The target surface covered by this binder has three parts: a patch of β-strands, a lysine-bearing loop, and a helical stretch that ends near a glutamate. It belongs to a replication-relaxation family protein from Priestia megaterium. The binder is an 87-residue minibinder that meets it mainly through its second helix.

Target sequence: MNHRNQEILENLEKFYVLDRDQLIQLHFQEQKQSITTCNRIVNRLTSKGLVKVDRTTRPYNYFHNETNMKLNSTKIPHFKAITQTYLDLYQFTKPSIFEVEMKLGAKGTIEPDIYVVWNSAPMFIELQKNRYTLKVMQAKIDRYQAYYDSKEWKMFTEQFPFILILSETRYNIDTGNLGVYQAKDIQDFIKSYF

Starting binder: HLTDEEELVVLQKELVRLLARLAKLKAEYDKINADAAVIAGGGPLSPADAKRVKNAKIKVEQQHVKTYKKKMDAVYGIDDAKARLAQ

Here is the predicted structure of the unmutated complex.
Amino acid sequence: MNHRNQEILENLEKFYVLDRDQLIQLHFQEQKQSITTCNRIVNRLTSKGLVKVDRTTRPYNYFHNETNMKLNSTKIPHFKAITQTYLDLYQFTKPSIFEVEMKLGAKGTIEPDIYVVWNSAPMFIELQKNRYTLKVMQAKIDRYQAYYDSKEWKMFTEQFPFILILSETRYNIDTGNLGVYQAKDIQDFIKSYF
Amino acid sequence: HLTDEEELVVLQKELVRLLARLAKLKAEYDKINADAAVIAGGGPLSPADAKRVKNAKIKVEQQHVKTYKKKMDAVYGIDDAKARLAQ
């Protein structure tokens, strides 16, 4: 199996689901005939039983053959938004680390949507597509504060990550000891803070 | 197919291996910092040495995060297997 095909399978496992446009951006961005090349390669991987596809949506959704996720899962838009966040960061500089829905500690410990190291800075990123109340958002930040206070994060990373909330709504949150930043998307984050 | 008891034993052995790997990665990271301090001799590193040290640390951090993720999967798998055996 060639290097690109191996990377495609690894990213399908890592990101849980990728659509055709995301596959092009990750693996075929430099190709003149990127759509045709992507379709040919992914169709071959599917015919070999290495990839699963859901053709009921546009663009098609692709999955690793060992996926535990239902091909019509209601979480698919969330995972595709996580991948889009990676791609948006990559447009400015490639993240050195990017982990999806990382378990940080015992059950009940906050699970960030994203752990990323970008420009040598560790970040937890929270994607808030729905308009939540301040109370719900404050509770989430309080769980990050509890993780900080537990000191268990020191087994994971040397510097406690700052928290980036991506949401159309700006919340008046009590952040305590945490570095918390809010933006509508990655482009807004970069314009606001760089 | 493994029984719940067999799965528990496999996961417990894997957890021991992963904890040892995390300790080794910590030691590698500390050595990079120590070697960099010797090279710097109390001053700043040259730009070339700083880039080399940064890249080496990134490489260890990437391995550490992947290993930490596997460790947490093993911890959760152990808890789940114990819960099934308790039923």
């Amino acid at each position: 199996m060639n290097h690109r095909n191996q990377e495609i399978l690894e990213n399908l496992e890592k990101f849980y689901v990728l659509d055709r446009d995301q596959l092009i951006q990750l693996h075929f961005q430099e190709q003149k005939q990127s759509i045709t090349t992507c379709n040919r390669i992914v169709n071959r991987l599917t015919s070999k039983g290495l990839v699963k596809v859901d053709r009921t949506t546009r663009p098609y959704n692709y999955f690793h053959n060992e996926t535990n996720m239902k091909l019509n899962s209601t979480k698919i838009p969330h995972f595709k938004a996580i991948t889009q966040t990676y791609l948006d960061l990559y447009q400015f500089t490639k993240p050195s680390i990017f982990e999806v829905e990382m378990k940080l500690g015992a059950k009940g410990t906050i699970e960030p949507d994203i752990y990323v190291v970008w420009n040598s800075a560790p970040m937890f990123i929270e994607l808030q597509k729905n308009r939540y109340t301040l109370k719900v958002m404050q509770a989430k930040i309080d769980r990050y504060q509890a993780y900080y206070d537990s000191k268990e994060w020191k087994m994971f990373t040397e510097q406690f990550p700052f928290i980036l909330i991506l949401s159309e709504t700006r919340y008046n949150i009590d952040t305590g000891n945490l570095g918390v930043y809010q933006a509508k998307d990655i482009q807004d984050f970069i314009k606001s803070y760089f | 197919h493994l029984t719940d008891e067999e799965e528990l034993v496999v996961l417990q052995k894997e957890l021991v291996r992963l904890l040892a790997r995390l300790a080794k990665l910590k030691a590698e990271y500390d050595k990079i910092n120590a070697d960099a301090a010797v090279i710097a001799g109390g001053g700043p590193l040259s730009p070339a040495d700083a880039k080399r040290v940064k890249n080496a640390k990134i490489k260890v951090e990437q391995q550490h995060v992947k290993t930490y993720k596997k460790k947490m999967d093993a911890v959760y798998g152990i808890d789940d297997a114990k819960a099934r055996l308790a039923q």

Every structure and effect described here is predicted, and none rests on a binding measurement. Each step makes one mutation in the parent sequence, meaning the best binder so far.

We begin with Y68K. The binder's Y68 nestles among the target's M102, L104, M155 and F156 and hydrogen-bonds to the L104 backbone. When Y68K is introduced, the predicted complex is far weaker. The variant cannot be placed reliably, probably because a charged, flexible lysine is a poor substitute for a ring in this greasy pocket.

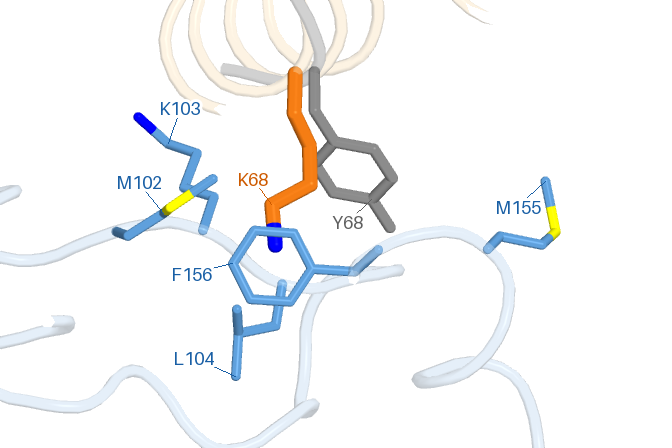
Y68K laid onto the parent's pose, with the old side chain gray, the new one orange, and target residues including M102, L104, M155 and F156 blue. Each close-up shows one of several predicted models, with close polar atoms joined by dashes; the text goes by what most predictions agree on, which may be fewer bonds.

Next is Y76W. The tyrosine lies along the target's K103, A106 and K107 and hydrogen-bonds to the backbone from G105 to K107. Y76W is predicted to be favorable for binding, and it joins the parent sequence. Tryptophan keeps the packing and reaches the target's E111, though only the G105 hydrogen bond survives. Its broader ring likely covers the loop better.

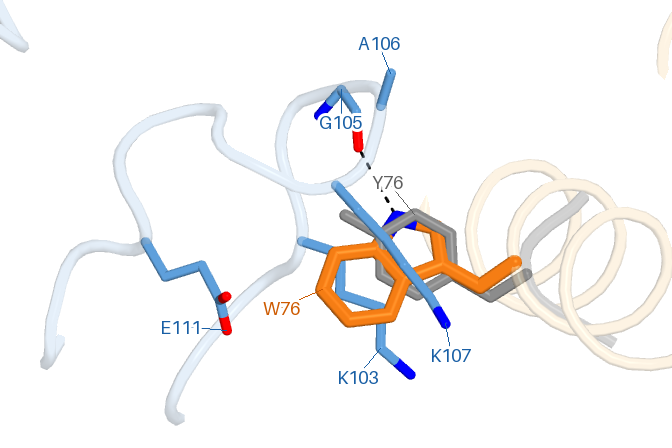
Y76W beside the target's K103, G105, A106, K107 and E111.

M72D changes a methionine resting against the target's K103, L104 and G105. Carrying M72D, the binder is expected to bind far worse than the parent sequence. No trustworthy pose emerges, perhaps because a carboxylate pressed against the loop gives up water without finding a good partner.

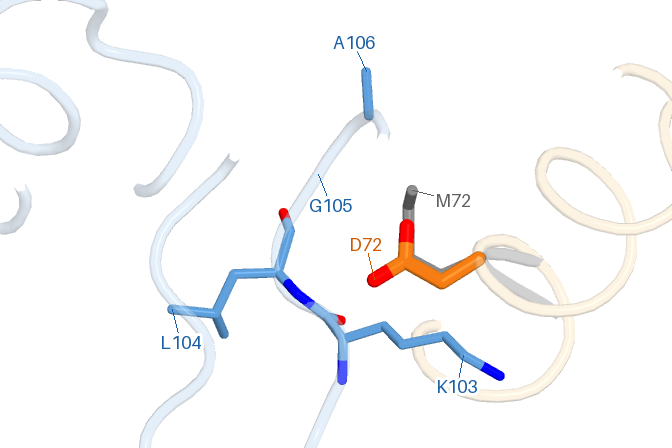
M72D laid onto the parent's pose, near target residues K103 to A106.

Q62S shortens a glutamine that hydrogen-bonds to the target's S96 backbone and leans on I97. The computed outcome for Q62S, relative to the parent sequence, is a loss. Serine still touches I97 but seems too short for the hydrogen bond, and a new contact between the binder's I58 and S96 does not compensate.

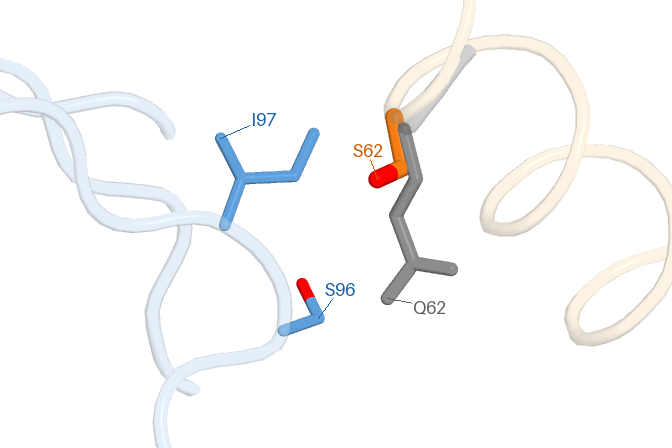
Q62S with the target's S96 and I97.

On the first helix, N33K replaces an asparagine that only grazes the target's E158. Introduced into this binder, N33K is predicted to be a neutral change and is not kept. Lysine forms a salt bridge with E158, while the binder's M72 loses contact with L104. A charge pair at the rim may earn little because water competes for both partners.

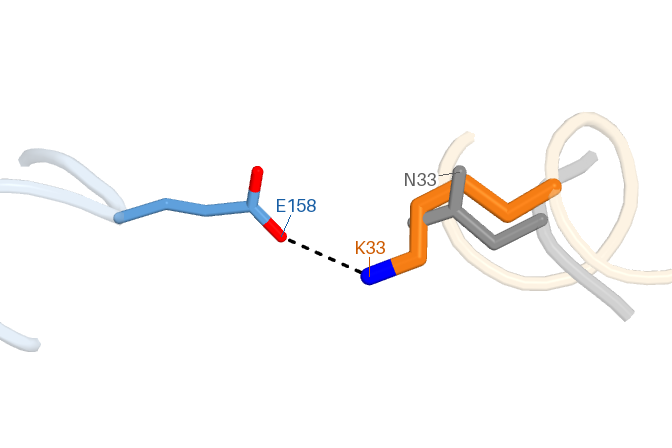
N33K near the target's E158.

M72L returns to the methionine beside the target's K103, L104 and G105. Should M72L be adopted, the target is expected to be held more weakly. Leucine touches the same residues, so the contacts do not explain the loss. Its forked end may fit the loop less comfortably.

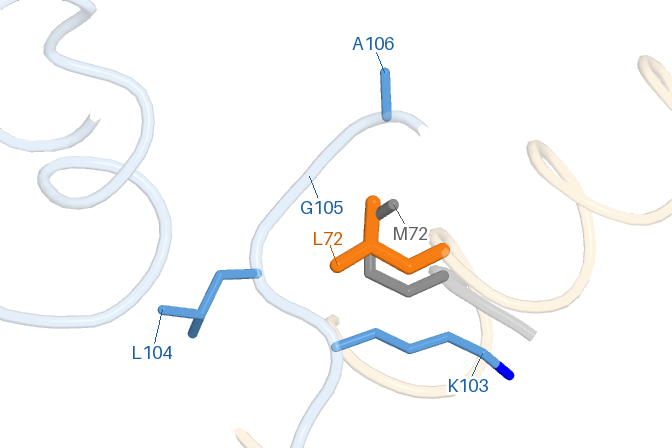
M72L against target residues K103 to A106.

K71F swaps a lysine that just brushes the target's M155. When K71F is introduced, the modelled complex is weaker. The ring settles against M155, but the binder's M72 loses L104 and its W76 loses A106. Despite some gains elsewhere, the added bulk may loosen the grip on the loop.

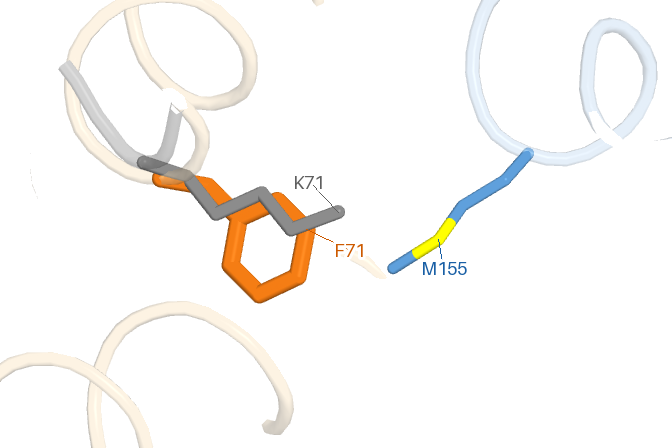
K71F next to the target's M155.

V65W enlarges a valine surrounded by the target's I97, E99, M102 and Y115. V65W is predicted to be strongly unfavorable for binding. Tryptophan adds F156 and other contacts appear, but the binder's Y68 loses M102, H64 loses its hydrogen bond to M155, and Y29 leaves E158. An oversized ring probably pushes its neighbors out of place.

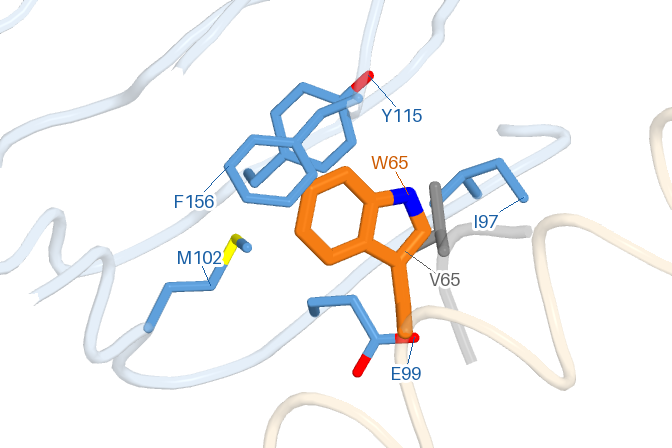
V65W among the target's I97, E99, M102, Y115 and F156.

V75A trims a valine with no lasting target contact. Carrying V75A, the binder is expected to bind like the parent sequence, which stays unchanged. Alanine makes no steady contact either, so little appears to be at stake.

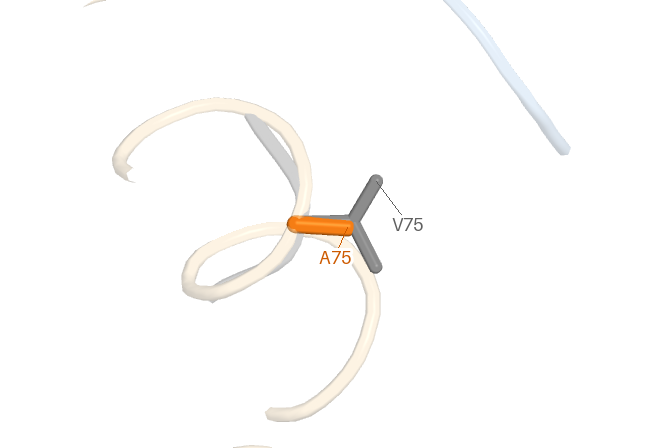
V75A, with no target residue close enough to draw.

E61R reverses the charge of a glutamate in light contact with the target's I97. Against the parent sequence, the predicted outcome for E61R is a loss. Arginine merely skims I97 and T157. Elsewhere the binder's K69 gains a hydrogen bond to the V100 backbone and M72 loses L104, leaving the cause unclear.

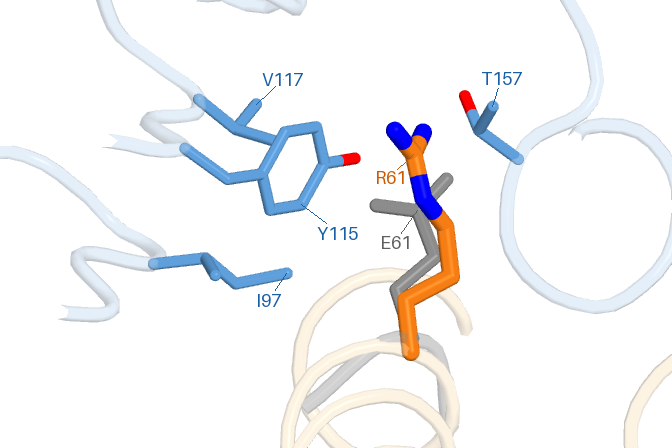
E61R near the target's I97, Y115, V117 and T157.

With M72V we revisit the methionine against the target's K103, L104 and G105. In this binder, M72V is a predicted improvement, and it joins Y76W in the parent sequence. Valine keeps K103 and G105 but gives up L104. On the first helix, L19 and L22 now meet the target's M155, and K26 pairs with E158. A compact, uncharged side chain may let the whole binder seat better, as neither leucine nor aspartate does.

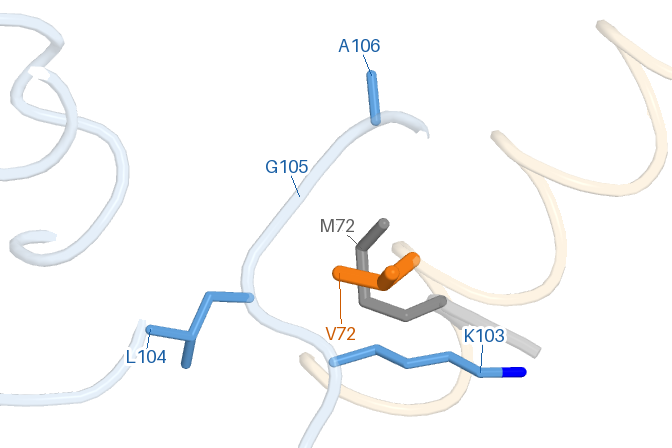
M72V against target residues K103 to A106.

A36G alters a first-helix alanine that has no persistent contact with the target. Should A36G be adopted, the target is predicted to be held equally tightly, so the alanine stays. Glycine also remains clear of the interface, which probably explains the indifference.

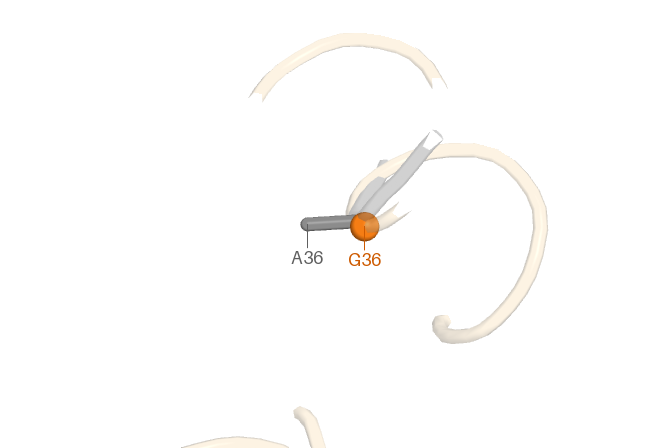
A36G, with no target residue in drawing range.

K51E flips the charge of a lysine that likewise makes no regular target contact. When K51E is introduced, the computed complex is about as tight as before, and the mutation is set aside. Glutamate finds no partner, and the binder's Y68 picks up the target's E152 without evident benefit.

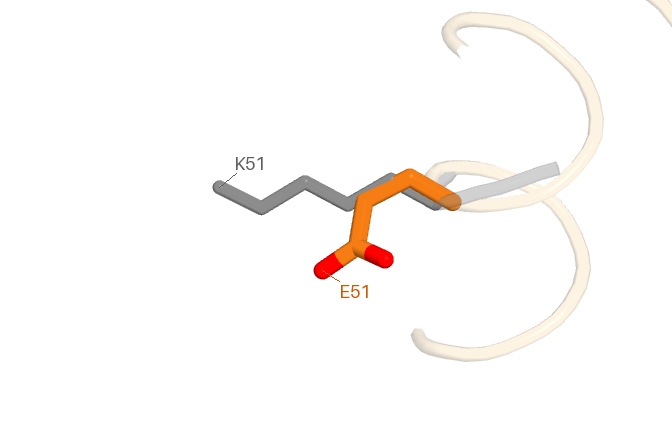
K51E, with no target residue near enough to show.

H64R replaces a histidine that, in the current parent sequence, rests against the target's F156. H64R is predicted to favor binding and is carried forward. Arginine retains F156, hydrogen-bonds to the backbone of K154 and M155, and forms a salt bridge with E158. Its long, positive side chain likely suits the free carbonyls at the end of this target helix.

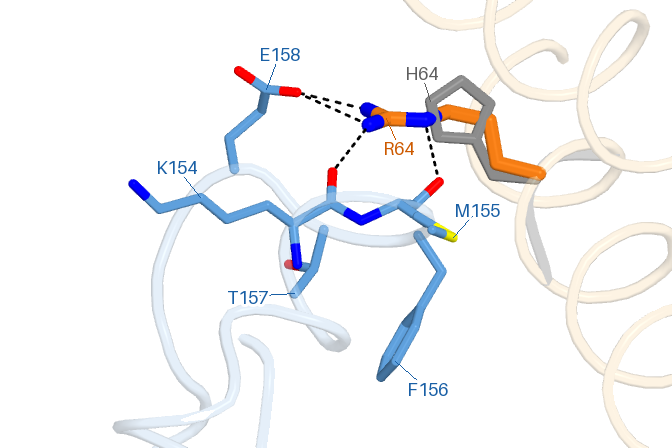
H64R beside target residues K154 to E158.

K69R changes a lysine that lies against the target's E99 and M102 and pairs with the E99 charge. Carrying K69R, the binder is expected to match the parent sequence, so lysine remains. Arginine preserves those contacts and adds hydrogen bonds to the V100 and E101 backbone. The charge pair that both residues supply may be what counts.

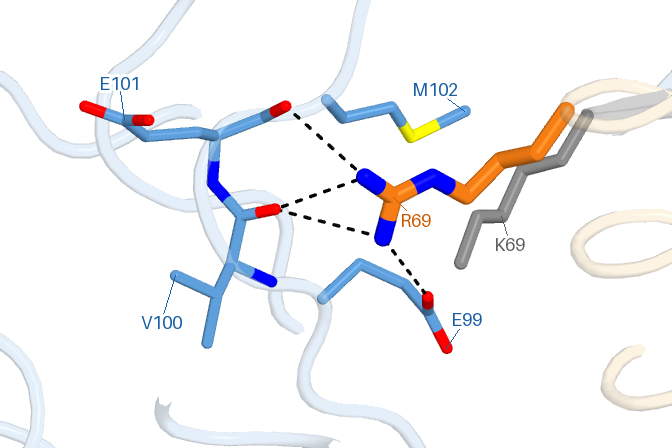
K69R with target residues E99 to M102.

Y29N removes a ring that leans on the target's E158. The modelled outcome for Y29N, compared with the parent sequence, is a wash, and it is not retained. The new asparagine and the binder's N33 and K57 engage E158, while K26 and R64 lose their salt bridges to it and the like-charged D30 is no longer close. These exchanges seem to cancel.

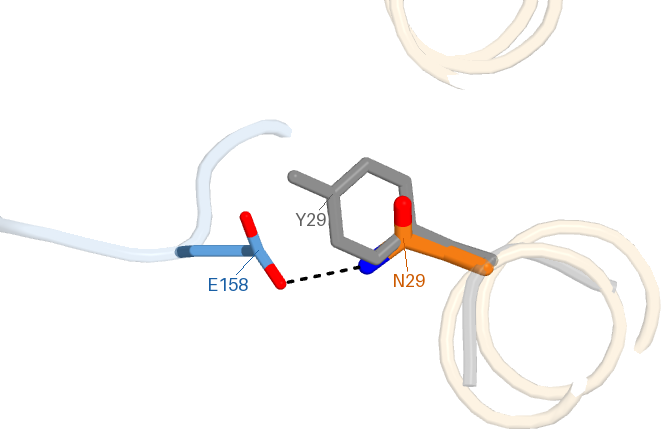
Y29N near the target's E158.

D80E lengthens an aspartate that forms a salt bridge with the target's K107. Introduced here, D80E is predicted to be neutral for binding and is left out. Glutamate holds no steady contact, which suggests that this outlying bridge contributes little.

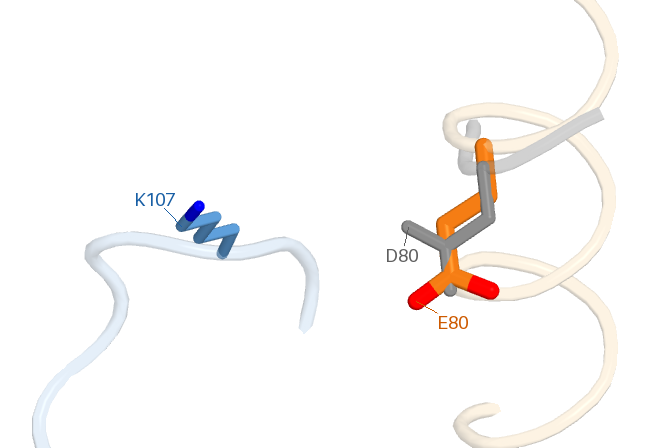
D80E near the target's K107.

R64F replaces the arginine that engages the target's K154 and M155 backbone, F156 and E158. Should R64F be adopted, the target is expected to be held more weakly. Phenylalanine touches M155 and F156 but can form neither the hydrogen bonds nor the salt bridge, and the binder's L19 loses M155. Nonpolar contact alone appears insufficient here.

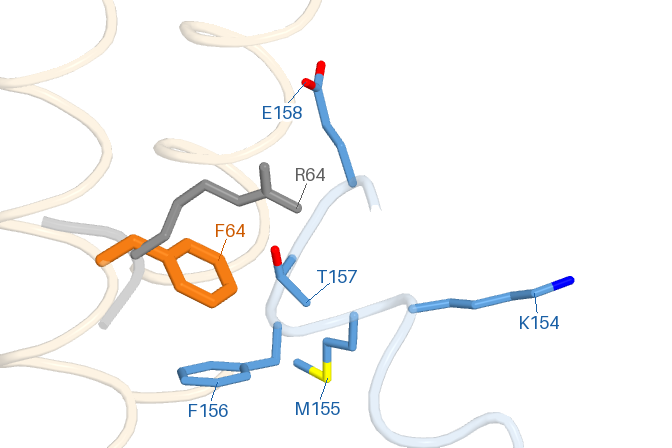
R64F beside target residues K154 to E158.

The best design carries Y76W, M72V and H64R. It is predicted to bind far better than the starting binder, and its interface is modelled with confidence.

Final binder: HLTDEEELVVLQKELVRLLARLAKLKAEYDKINADAAVIAGGGPLSPADAKRVKNAKIKVEQQRVKTYKKKVDAVWGIDDAKARLAQ

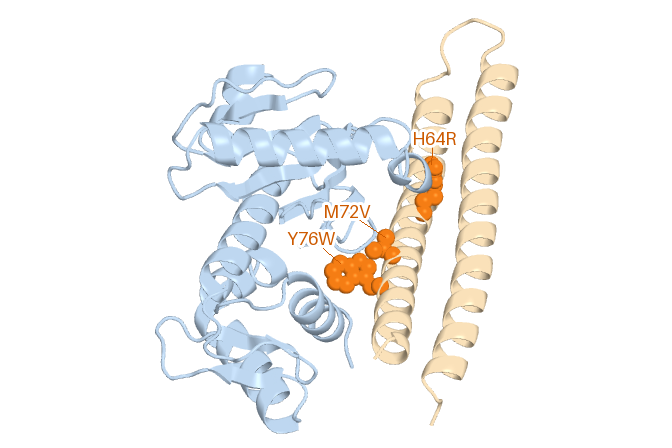
The final complex, with the target pale blue, the binder pale orange and the mutated side chains as orange spheres.

For this target, the predictions favor a second helix anchored by tyrosine at binder position 68, in the pocket of M102, L104, M155 and F156, with a small nonpolar side chain such as valine at 65. Against the target's loop, they favor compact valine at 72 and broad tryptophan at 76. Polar support comes from glutamine at 62 reaching the S96 backbone, arginine at 64 meeting the helix end and E158, and lysine or arginine at 69 facing E99.

The predictions argue most strongly against lysine at binder position 68, aspartate at 72 and tryptophan at 65. They also disfavor leucine at 72, phenylalanine at 64 or 71, serine at 62 and arginine at 61. Mutations at the rim or away from the interface make little computed difference, and an added contact is best judged alongside those it displaces.